# Designing a minibinder for a putative Pru ar allergen

The target is the putative major allergen Pru ar from Euphorbiaceae.

Target sequence: MGVLTFEKEIKTAVPQATMFKVFVLESHTLIPKILPNISIEILEGNGGPGSIKKTSFTEGGDTKYIKTKVEALDKDNFTYSYTIIGGEPWSDNIEKVCYEIKILASPDGGSICKSSSKYYPKEGCQLDEEKIKTGAEKAFGMFKAIETHLLTNPDACN

Starting binder sequence: QVLRFTPKEDKKMMRKYLKELLDIALRLLKKVEEDEDVQEESIKRMLRKFNDPDFKKYFEDDDDDDDEELYRKAKRAIRRAARALKRRRRRRRQ

The two are predicted to dock like this:
Amino acid sequence: MGVLTFEKEIKTAVPQATMFKVFVLESHTLIPKILPNISIEILEGNGGPGSIKKTSFTEGGDTKYIKTKVEALDKDNFTYSYTIIGGEPWSDNIEKVCYEIKILASPDGGSICKSSSKYYPKEGCQLDEEKIKTGAEKAFGMFKAIETHLLTNPDACN
Amino acid sequence: QVLRFTPKEDKKMMRKYLKELLDIALRLLKKVEEDEDVQEESIKRMLRKFNDPDFKKYFEDDDDDDDEELYRKAKRAIRRAARALKRRRRRRRQ
């Protein structure tokens, strides 16, 4: 059983620099202001490579979290990569999940957000594709809520 | 192995998104008509979204007339907001 790659590309009218600032550079302060049910803590480091972040989600009284390790951050090329090292969607079947994010400028003044995630199964385990898609749907919903806020509040990042 | 959402799954998610965009377009229009503060950039970003042929494709190939109707309604609302803002700015200068 091999690595499963999940890919998603989203075109948005929000500019490249704004998307990178909100989702990468200042996510720990900006995302909770937009989505109050989410908190982000930098547990180690300053947010750059080697940093450990904990993102917490509260739904109906239940709190779930993920822990991530920042692998790379490139402000000039608008790329960001991280590894999920604990929490959701962490399961007995998954060894690690690696994310690579690239934000491209669109000719119309918006941006194109590319996401690639790699799910590495534990030895002898099989990945659950439906569970992966369900998690990706939830992530897409959160992404769209943040994007919608930025579409209607251009000054939110000042 | 590479996994992606199927076109059907993408359409379902985009329908939910379209409903949210319609609500926003109507609120922007109301704000302009009631002479409330509205950032021109908000309307420009919404117009850019609805002028994107890749976005339009989610709703035009569908046998579901409700999706196309929602799309047209949202696009009409944001176009009206843009025209109303332009007229309001012209009046304030004169």
């Amino acid at each position: 059983m091999g690595v499963l790659t999940f890919e998603k590309e989203i075109k948005t009218a929000v500019p490249q620099a704004t998307m990178f600032k909100v989702f990468v550079l200042e996510s720990h302060t900006l995302i909770p202001k937009i989505l109050p049910n989410i908190s982000i803590e930098i547990l180690e480091g300053n947010g750059g490579p080697g940093s450990i972040k904990k993102t917490s989600f509260t739904e109906g009284g239940d709190t779930k979290y993920i822990k991530t390790k920042v692998e790379a951050l490139d402000k000039d090329n608008f790329t960001y990569s991280y590894t999920i090292i604990g929490g959701e969607p962490w399961s007995d079947n998954i060894e690690k999940v690696c994310y690579e994010i690239k934000i491209l400028a669109s000719p119309d003044g918006g941006s194109i957000c590319k996401s690639s995630s790699k799910y590495y199964p534990k030895e002898g385990c099989q990945l659950d594709e439906e569970k992966i898609k369900t998690g990706a749907e939830k992530a897409f919903g959160m992404f769209k809520a943040i994007e919608t806020h930025l579409l209607t509040n251009p000054d939110a990042c000042n | 192995q590479v996994l992606r959402f199927t076109p059907k799954e993408d359409k379902k998610m985009m329908r939910k998104y379209l409903k949210e965009l319609l609500d926003i377009a109507l609120r922007l229009l109301k704000k302009v008509e009631e002479d409330e503060d509205v950032q021109e950039e908000s309307i420009k970003r919404m117009l850019r979204k609805f002028n994107d042929p890749d976005f339009k494709k989610y709703f035009e190939d569908d046998d579901d007339d409700d999706d196309e109707e929602l799309y047209r309604k949202a696009k009409r609302a944001i176009r009206r907001a843009a025209r109303a803002l332009k007229r309001r700015r012209r009046r304030r200068r004169q």

Every structure and binding outcome here is a computed prediction, with nothing measured.

## The helices facing the target's C-terminal end

Round 1. What do the binder swaps E20V and M46K do to the starting design?

Prediction: The variant is predicted to bind far worse. Binder E20 originally only grazes target T148, and binder M46 has no steady partner, yet the new complex cannot be modelled reliably. The contacts do not explain the drop. The start remains the parent sequence, the best design so far.

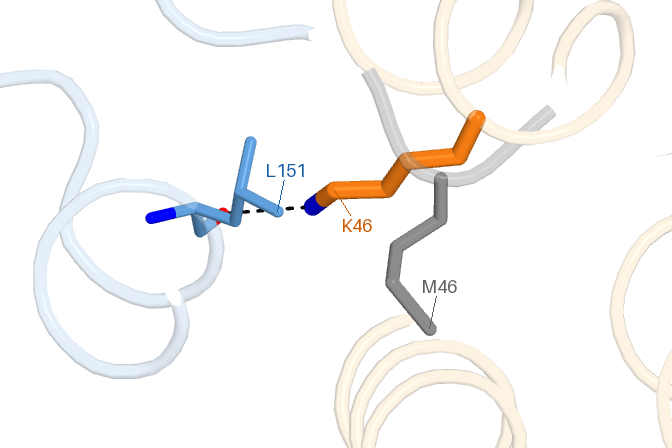
Binder swap M46K beside target L151, with the old side chain gray, the new one orange and the target blue. Throughout, dashed lines are the polar contacts of just the one model drawn; the description keeps to bonds found in a majority of the models.

Round 2. How does the binder fare with I24H and Q39W?

Prediction: It is inferior by the score, and its placement becomes uncertain. In the parent sequence, I24 in helix 1 rests against target T148 and T152, while loop residue Q39 touches target P154 and hydrogen-bonds to D155. Either new ring may fit poorly.

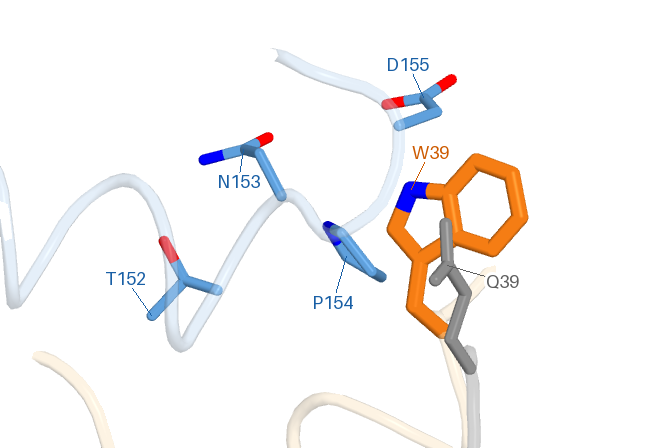
Binder swap Q39W with target T152, N153, P154 and D155.

Round 3. What follows from combining V2E, R45W and K49D?

Prediction: Binding is predicted to be far worse, with no dependable docked structure. In the parent sequence, strand residue V2 touches target E7. From helix 2, R45 lies against target P15, L151 and P154 and hydrogen-bonds to the L150 backbone, while binder K49 bonds to the backbone of target K11. Placing glutamate beside target E7 may cause repulsion, though any of the swaps could be responsible.

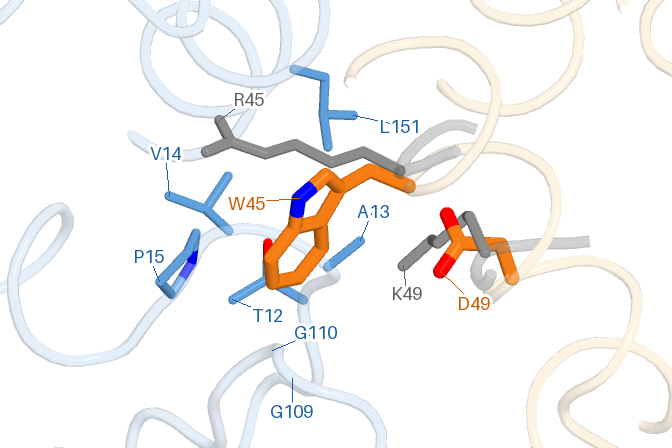
Binder swaps R45W and K49D, overlaid on the parent's pose, near target T12 to P15 and L151.

Round 4. What is the effect of I24L with M46Q?

Prediction: This pair is predicted to bind worse. Binder L24 keeps the contact with target T152 but loses T148, and binder position 46 has no steady partner before or after. Leucine's different branching may matter, although an indirect effect of M46Q is possible.

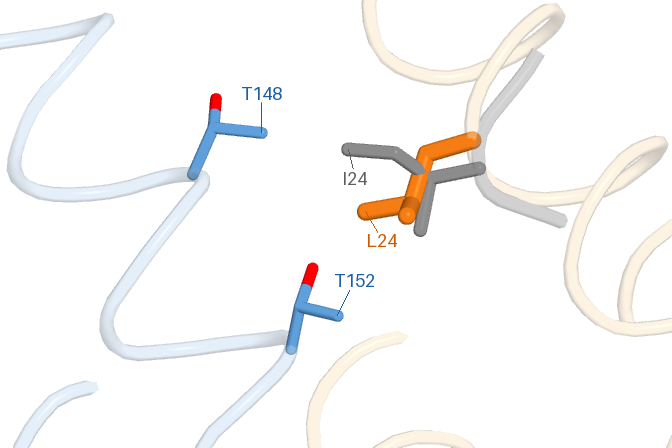
Binder swap I24L with target T148 and T152.

## The paired strands and their neighbours

Round 5. How do L3G and F5W affect the binder?

Prediction: The result is far inferior by the score and cannot be placed with confidence. In the parent sequence, L3 pairs its backbone with target T5 and E7 and nestles among L4, F6, E129 and K133. Binder F5, in the following loop, meets target F6, K8, K133, A136 and E137. Glycine probably sacrifices packing and loosens the strand, while tryptophan may be too large.

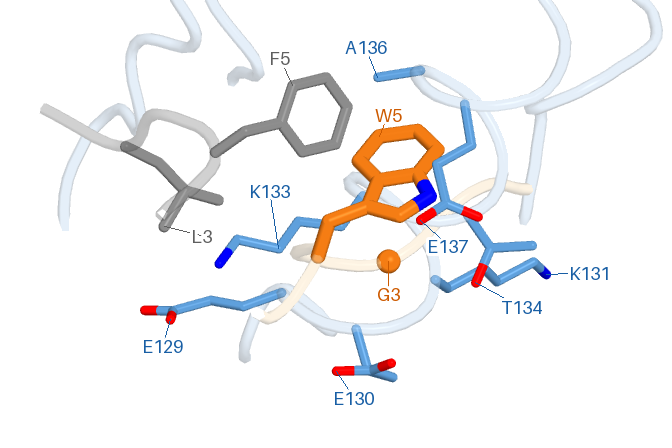
Binder swaps L3G and F5W, overlaid on the parent's pose, with target residues including E129, K133 and E137.

Round 6. What happens with F5L, R45E and R48Q together?

Prediction: The design is predicted to bind far worse, and no reliable pose emerges. It gives up the binder's F5 ring, reverses the charge at 45 and replaces R48, which hydrogen-bonds from helix 2 to the backbones of target A13 and D108. These effects cannot be separated.

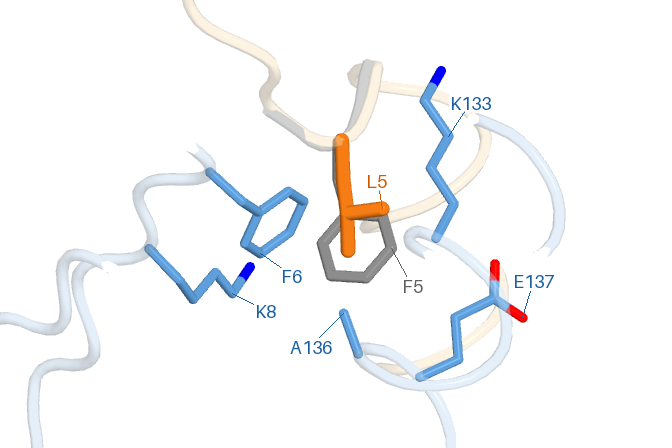
Binder swap F5L among target F6, K8, K133, A136 and E137.

Round 7. Where do Q1Y and L3S leave the design?

Prediction: They leave it far inferior by the score, with its position unresolved. In the parent sequence, Q1 pairs with the backbone of target T5 and hydrogen-bonds to E129. Tyrosine may disturb that arrangement, and small, polar serine probably cannot replace leucine's packing.

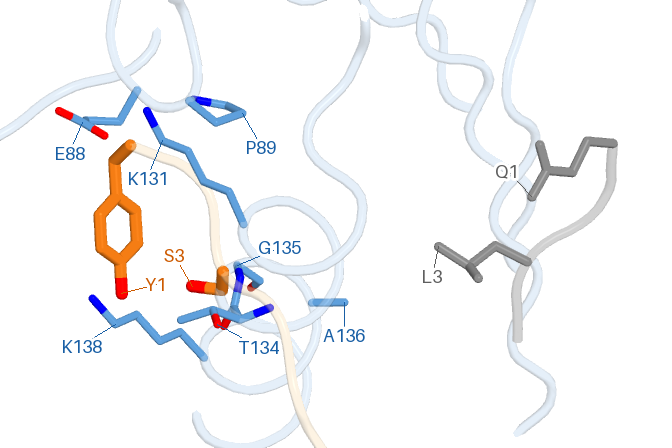
Binder swaps Q1Y and L3S, overlaid on the parent's pose, with target residues including E88, P89 and T134.

Round 8. How does a binder carrying L3V, F5A and R45Y compare?

Prediction: It is predicted to bind far worse and yields no trustworthy complex. Shrinking binder positions 3 and 5 plausibly leaves a gap around target F6 and K133, though R45Y may contribute. The parent sequence is still the start.

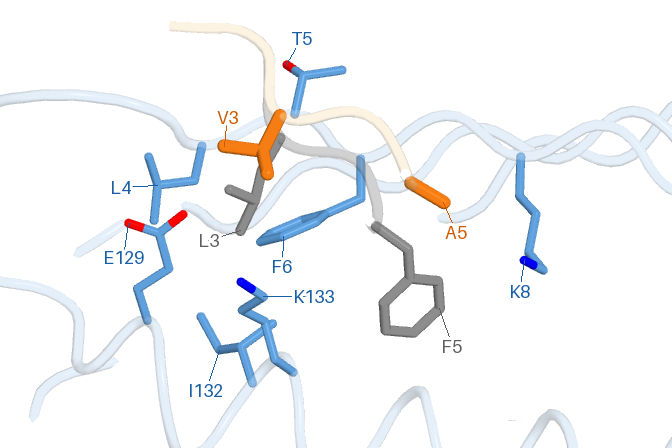
Binder swaps L3V and F5A with target residues including L4, F6 and K133.

## Along the target's long helix

Round 9. What does R45N do alone?

Prediction: This variant is predicted to bind better and becomes the parent sequence. Where arginine reaches target P15, P154 and the L150 backbone, binder N45 settles on target L151 alone and hydrogen-bonds to its backbone. Binder M14, Y17 and M46 gain contacts with target F140, T148 and T152, respectively, while binder R48 releases target D108 and binder D52 stops packing against target K11. The short, neutral amide may let the helices seat more closely.

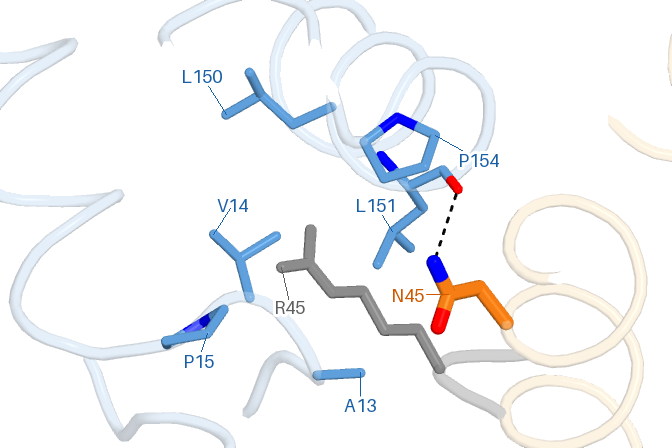
Binder swap R45N with target residues including P15, L150, L151 and P154.

Round 10. What comes of L3I and D10E?

Prediction: The pair is superior by the score, and both swaps carry forward. Binder I3 retains the strand pairing and contacts with target L4, F6 and E129, but loses K133. In helix 1, E10 preserves the salt bridge to target K8, and binder V2 newly touches target T5. These modest shifts do not clearly explain the gain.

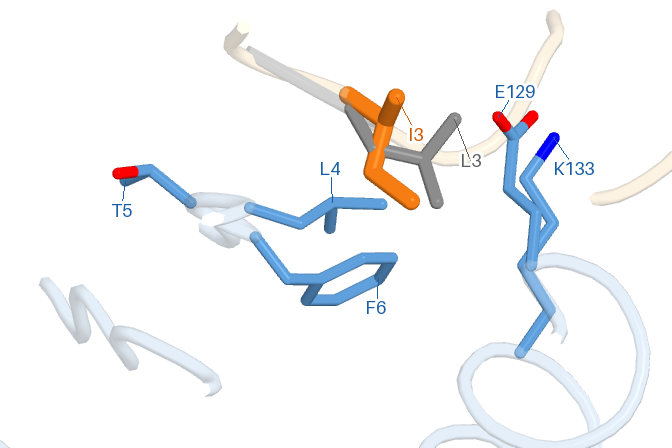
Binder swap L3I with target L4, T5, F6, E129 and K133.

Round 11. How does the design respond to K8E, K12R and I24A in helix 1?

Prediction: It is predicted to bind better, and all three enter the parent sequence. Binder R12 forms a salt bridge with target E137, where lysine has no steady contact. Binder position 8 stays unengaged, and A24 trades packing against target T148 for a light brush with T148 and T152. Elsewhere, binder D54 meets target K11, while binder M14 and Y17 lose their round 9 gains. The new charge pair is a plausible cause, but it is not tested alone.

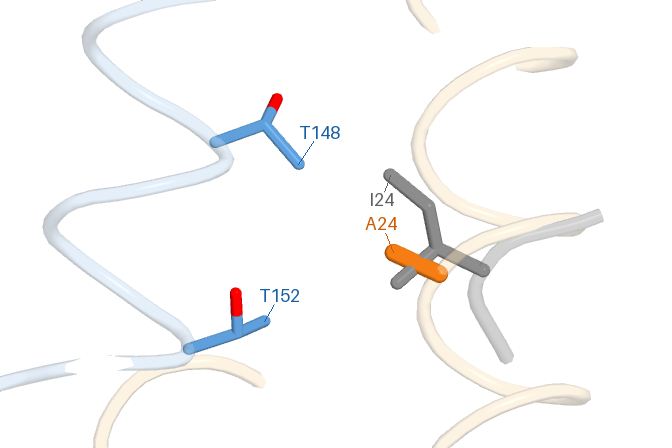
Binder swap I24A with target T148 and T152.

Round 12. What does N45D change?

Prediction: The swap is inferior by the score, so N45 stays. Binder D45 loses the hydrogen bond to the target L151 backbone and only skims L151 and P154. Binder E10 and D54 also lose their bridge to target K8 and packing against target K11, respectively. Aspartate resembles asparagine in size, but its charged side chain cannot donate a hydrogen bond, which probably matters here.

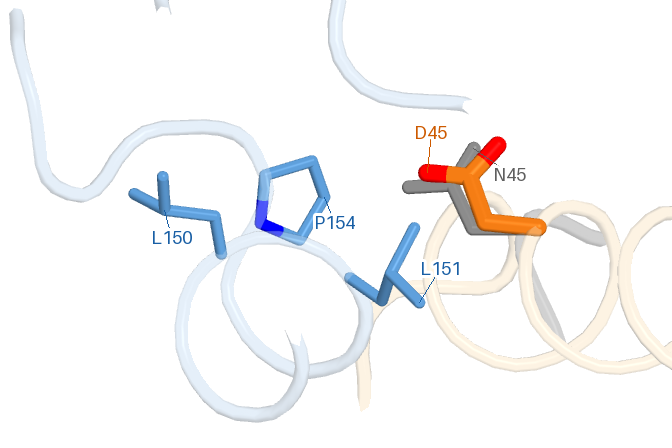
Binder swap N45D with target L150, L151 and P154.

Round 13. What is the outcome of E20M with K86R?

Prediction: Better binding is predicted, and both swaps are kept. Binder E20 has no steady partner in the parent sequence, whereas M20 lies across target K144, A145 and T148. Binder K16 gains a salt bridge to target E137, and binder L28 reaches target T152. Position 86, in binder helix 4, stays unengaged, so methionine's long, flexible, nonpolar side chain is the likelier cause.

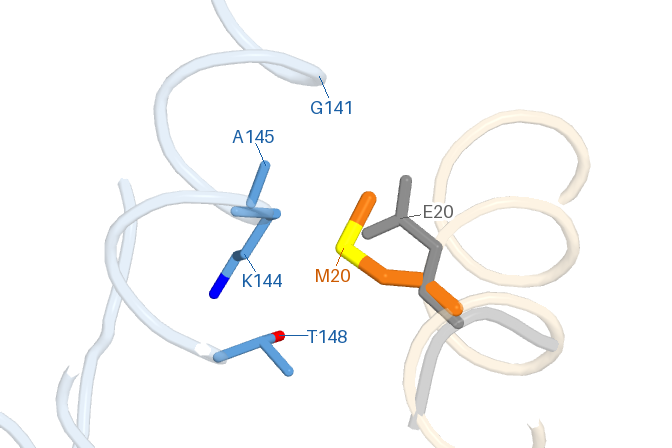
Binder swap E20M with target G141, K144, A145 and T148.

## The two ends of the interface

Round 14. How does R4H, just after the binder's strand, compare?

Prediction: It is about level by the score and is not adopted. Histidine loses arginine's packing and salt bridge with target E7 but keeps the backbone hydrogen bond to target K133. That bridge appears to contribute little.

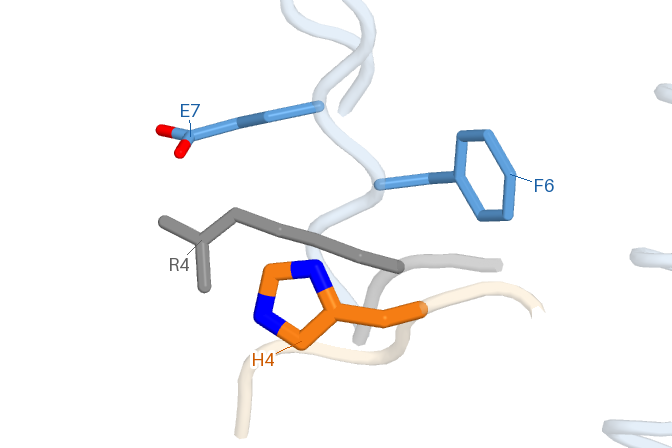
Binder swap R4H with target F6 and E7.

Round 15. What does S42Q do in helix 2?

Prediction: The binder is predicted to bind worse, so S42 remains. Both residues touch target T152 and hydrogen-bond to its backbone. Glutamine also reaches target P154, while binder Q39 loses its contact there, suggesting that the longer side chain displaces its neighbour.

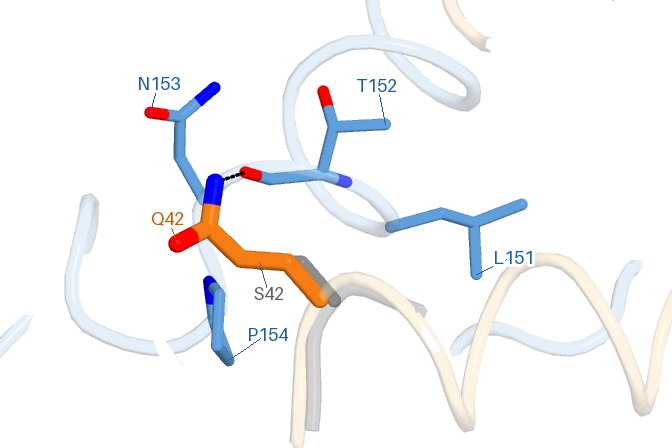
Binder swap S42Q with target L151 to P154.

Round 16. What results from E9P, A24Y and Q39N?

Prediction: This combination is far inferior by the score and has no convincing placement. In the parent sequence, E9 forms a salt bridge with target K133, A24 sits lightly by target T148 and T152, and Q39 bonds to target D155. Proline removes the charge and may distort helix 1, tyrosine may crowd the threonines, and asparagine may fall short.

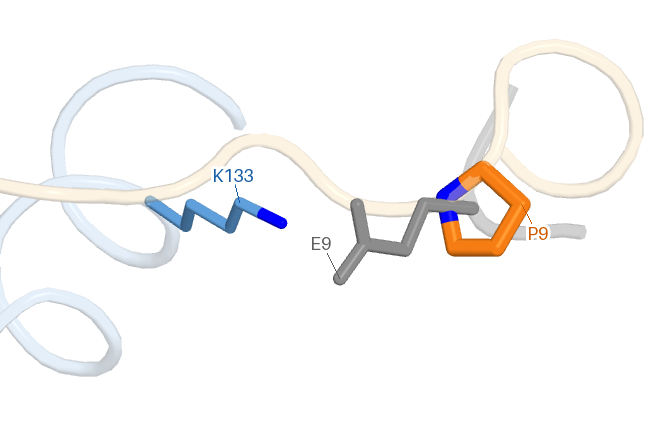
Binder swap E9P, overlaid on the parent's pose, with target K133.

Round 17. How do I3L, Q39A and M46I fare together?

Prediction: Predicted binding is essentially unchanged, and the parent sequence stands. Binder L3 adds contacts with target I132 and K133 but loses its backbone bond to E7. Binder A39 keeps target P154 and gives up D155. Like methionine, binder I46 touches target T152, though binder L28 no longer does. Gains and losses may cancel.

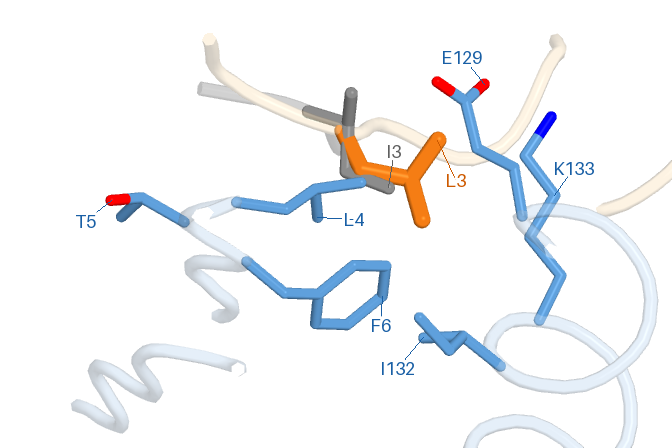
Binder swap I3L with target residues including L4, F6, I132 and K133.

## The whole interface

The best design comes from round 13 and is predicted to bind far better than the start. It carries L3I, K8E, D10E, K12R, E20M, I24A, R45N and K86R.

Final sequence: QVIRFTPEEEKRMMRKYLKMLLDAALRLLKKVEEDEDVQEESIKNMLRKFNDPDFKKYFEDDDDDDDEELYRKAKRAIRRAARALRRRRRRRRQ

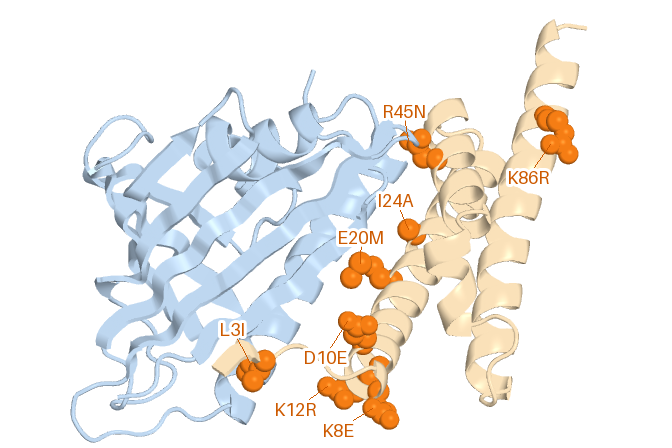
The final complex, with the target pale blue, the binder pale orange and side chains that differ from the start as orange spheres.

The predictions favor a binder strand paired with target T5 and E7, with isoleucine or leucine at binder position 3 and phenylalanine at 5 packed against target F6. Histidine serves about as well as arginine at binder position 4.

Along the target's helix, they favor complementary charges beside nonpolar packing. Binder E9 faces target K133, and binder R12 and K16 face target E137. Binder M13, M14, Y17 and M20 cover the target from F140 to T148, and alanine suffices at binder position 24. Near the target's C-terminal end, compact hydrogen-bond donors are preferred, with binder S42 and N45 engaging the backbones of target T152 and L151.

The clearest things to avoid in the binder are glutamine at 42 and aspartate at 45, each predicted to weaken binding on its own. Smaller residues at 3, replacements for F5, proline at 9 and rings at 24 also look unfavorable, though they appear only alongside other swaps.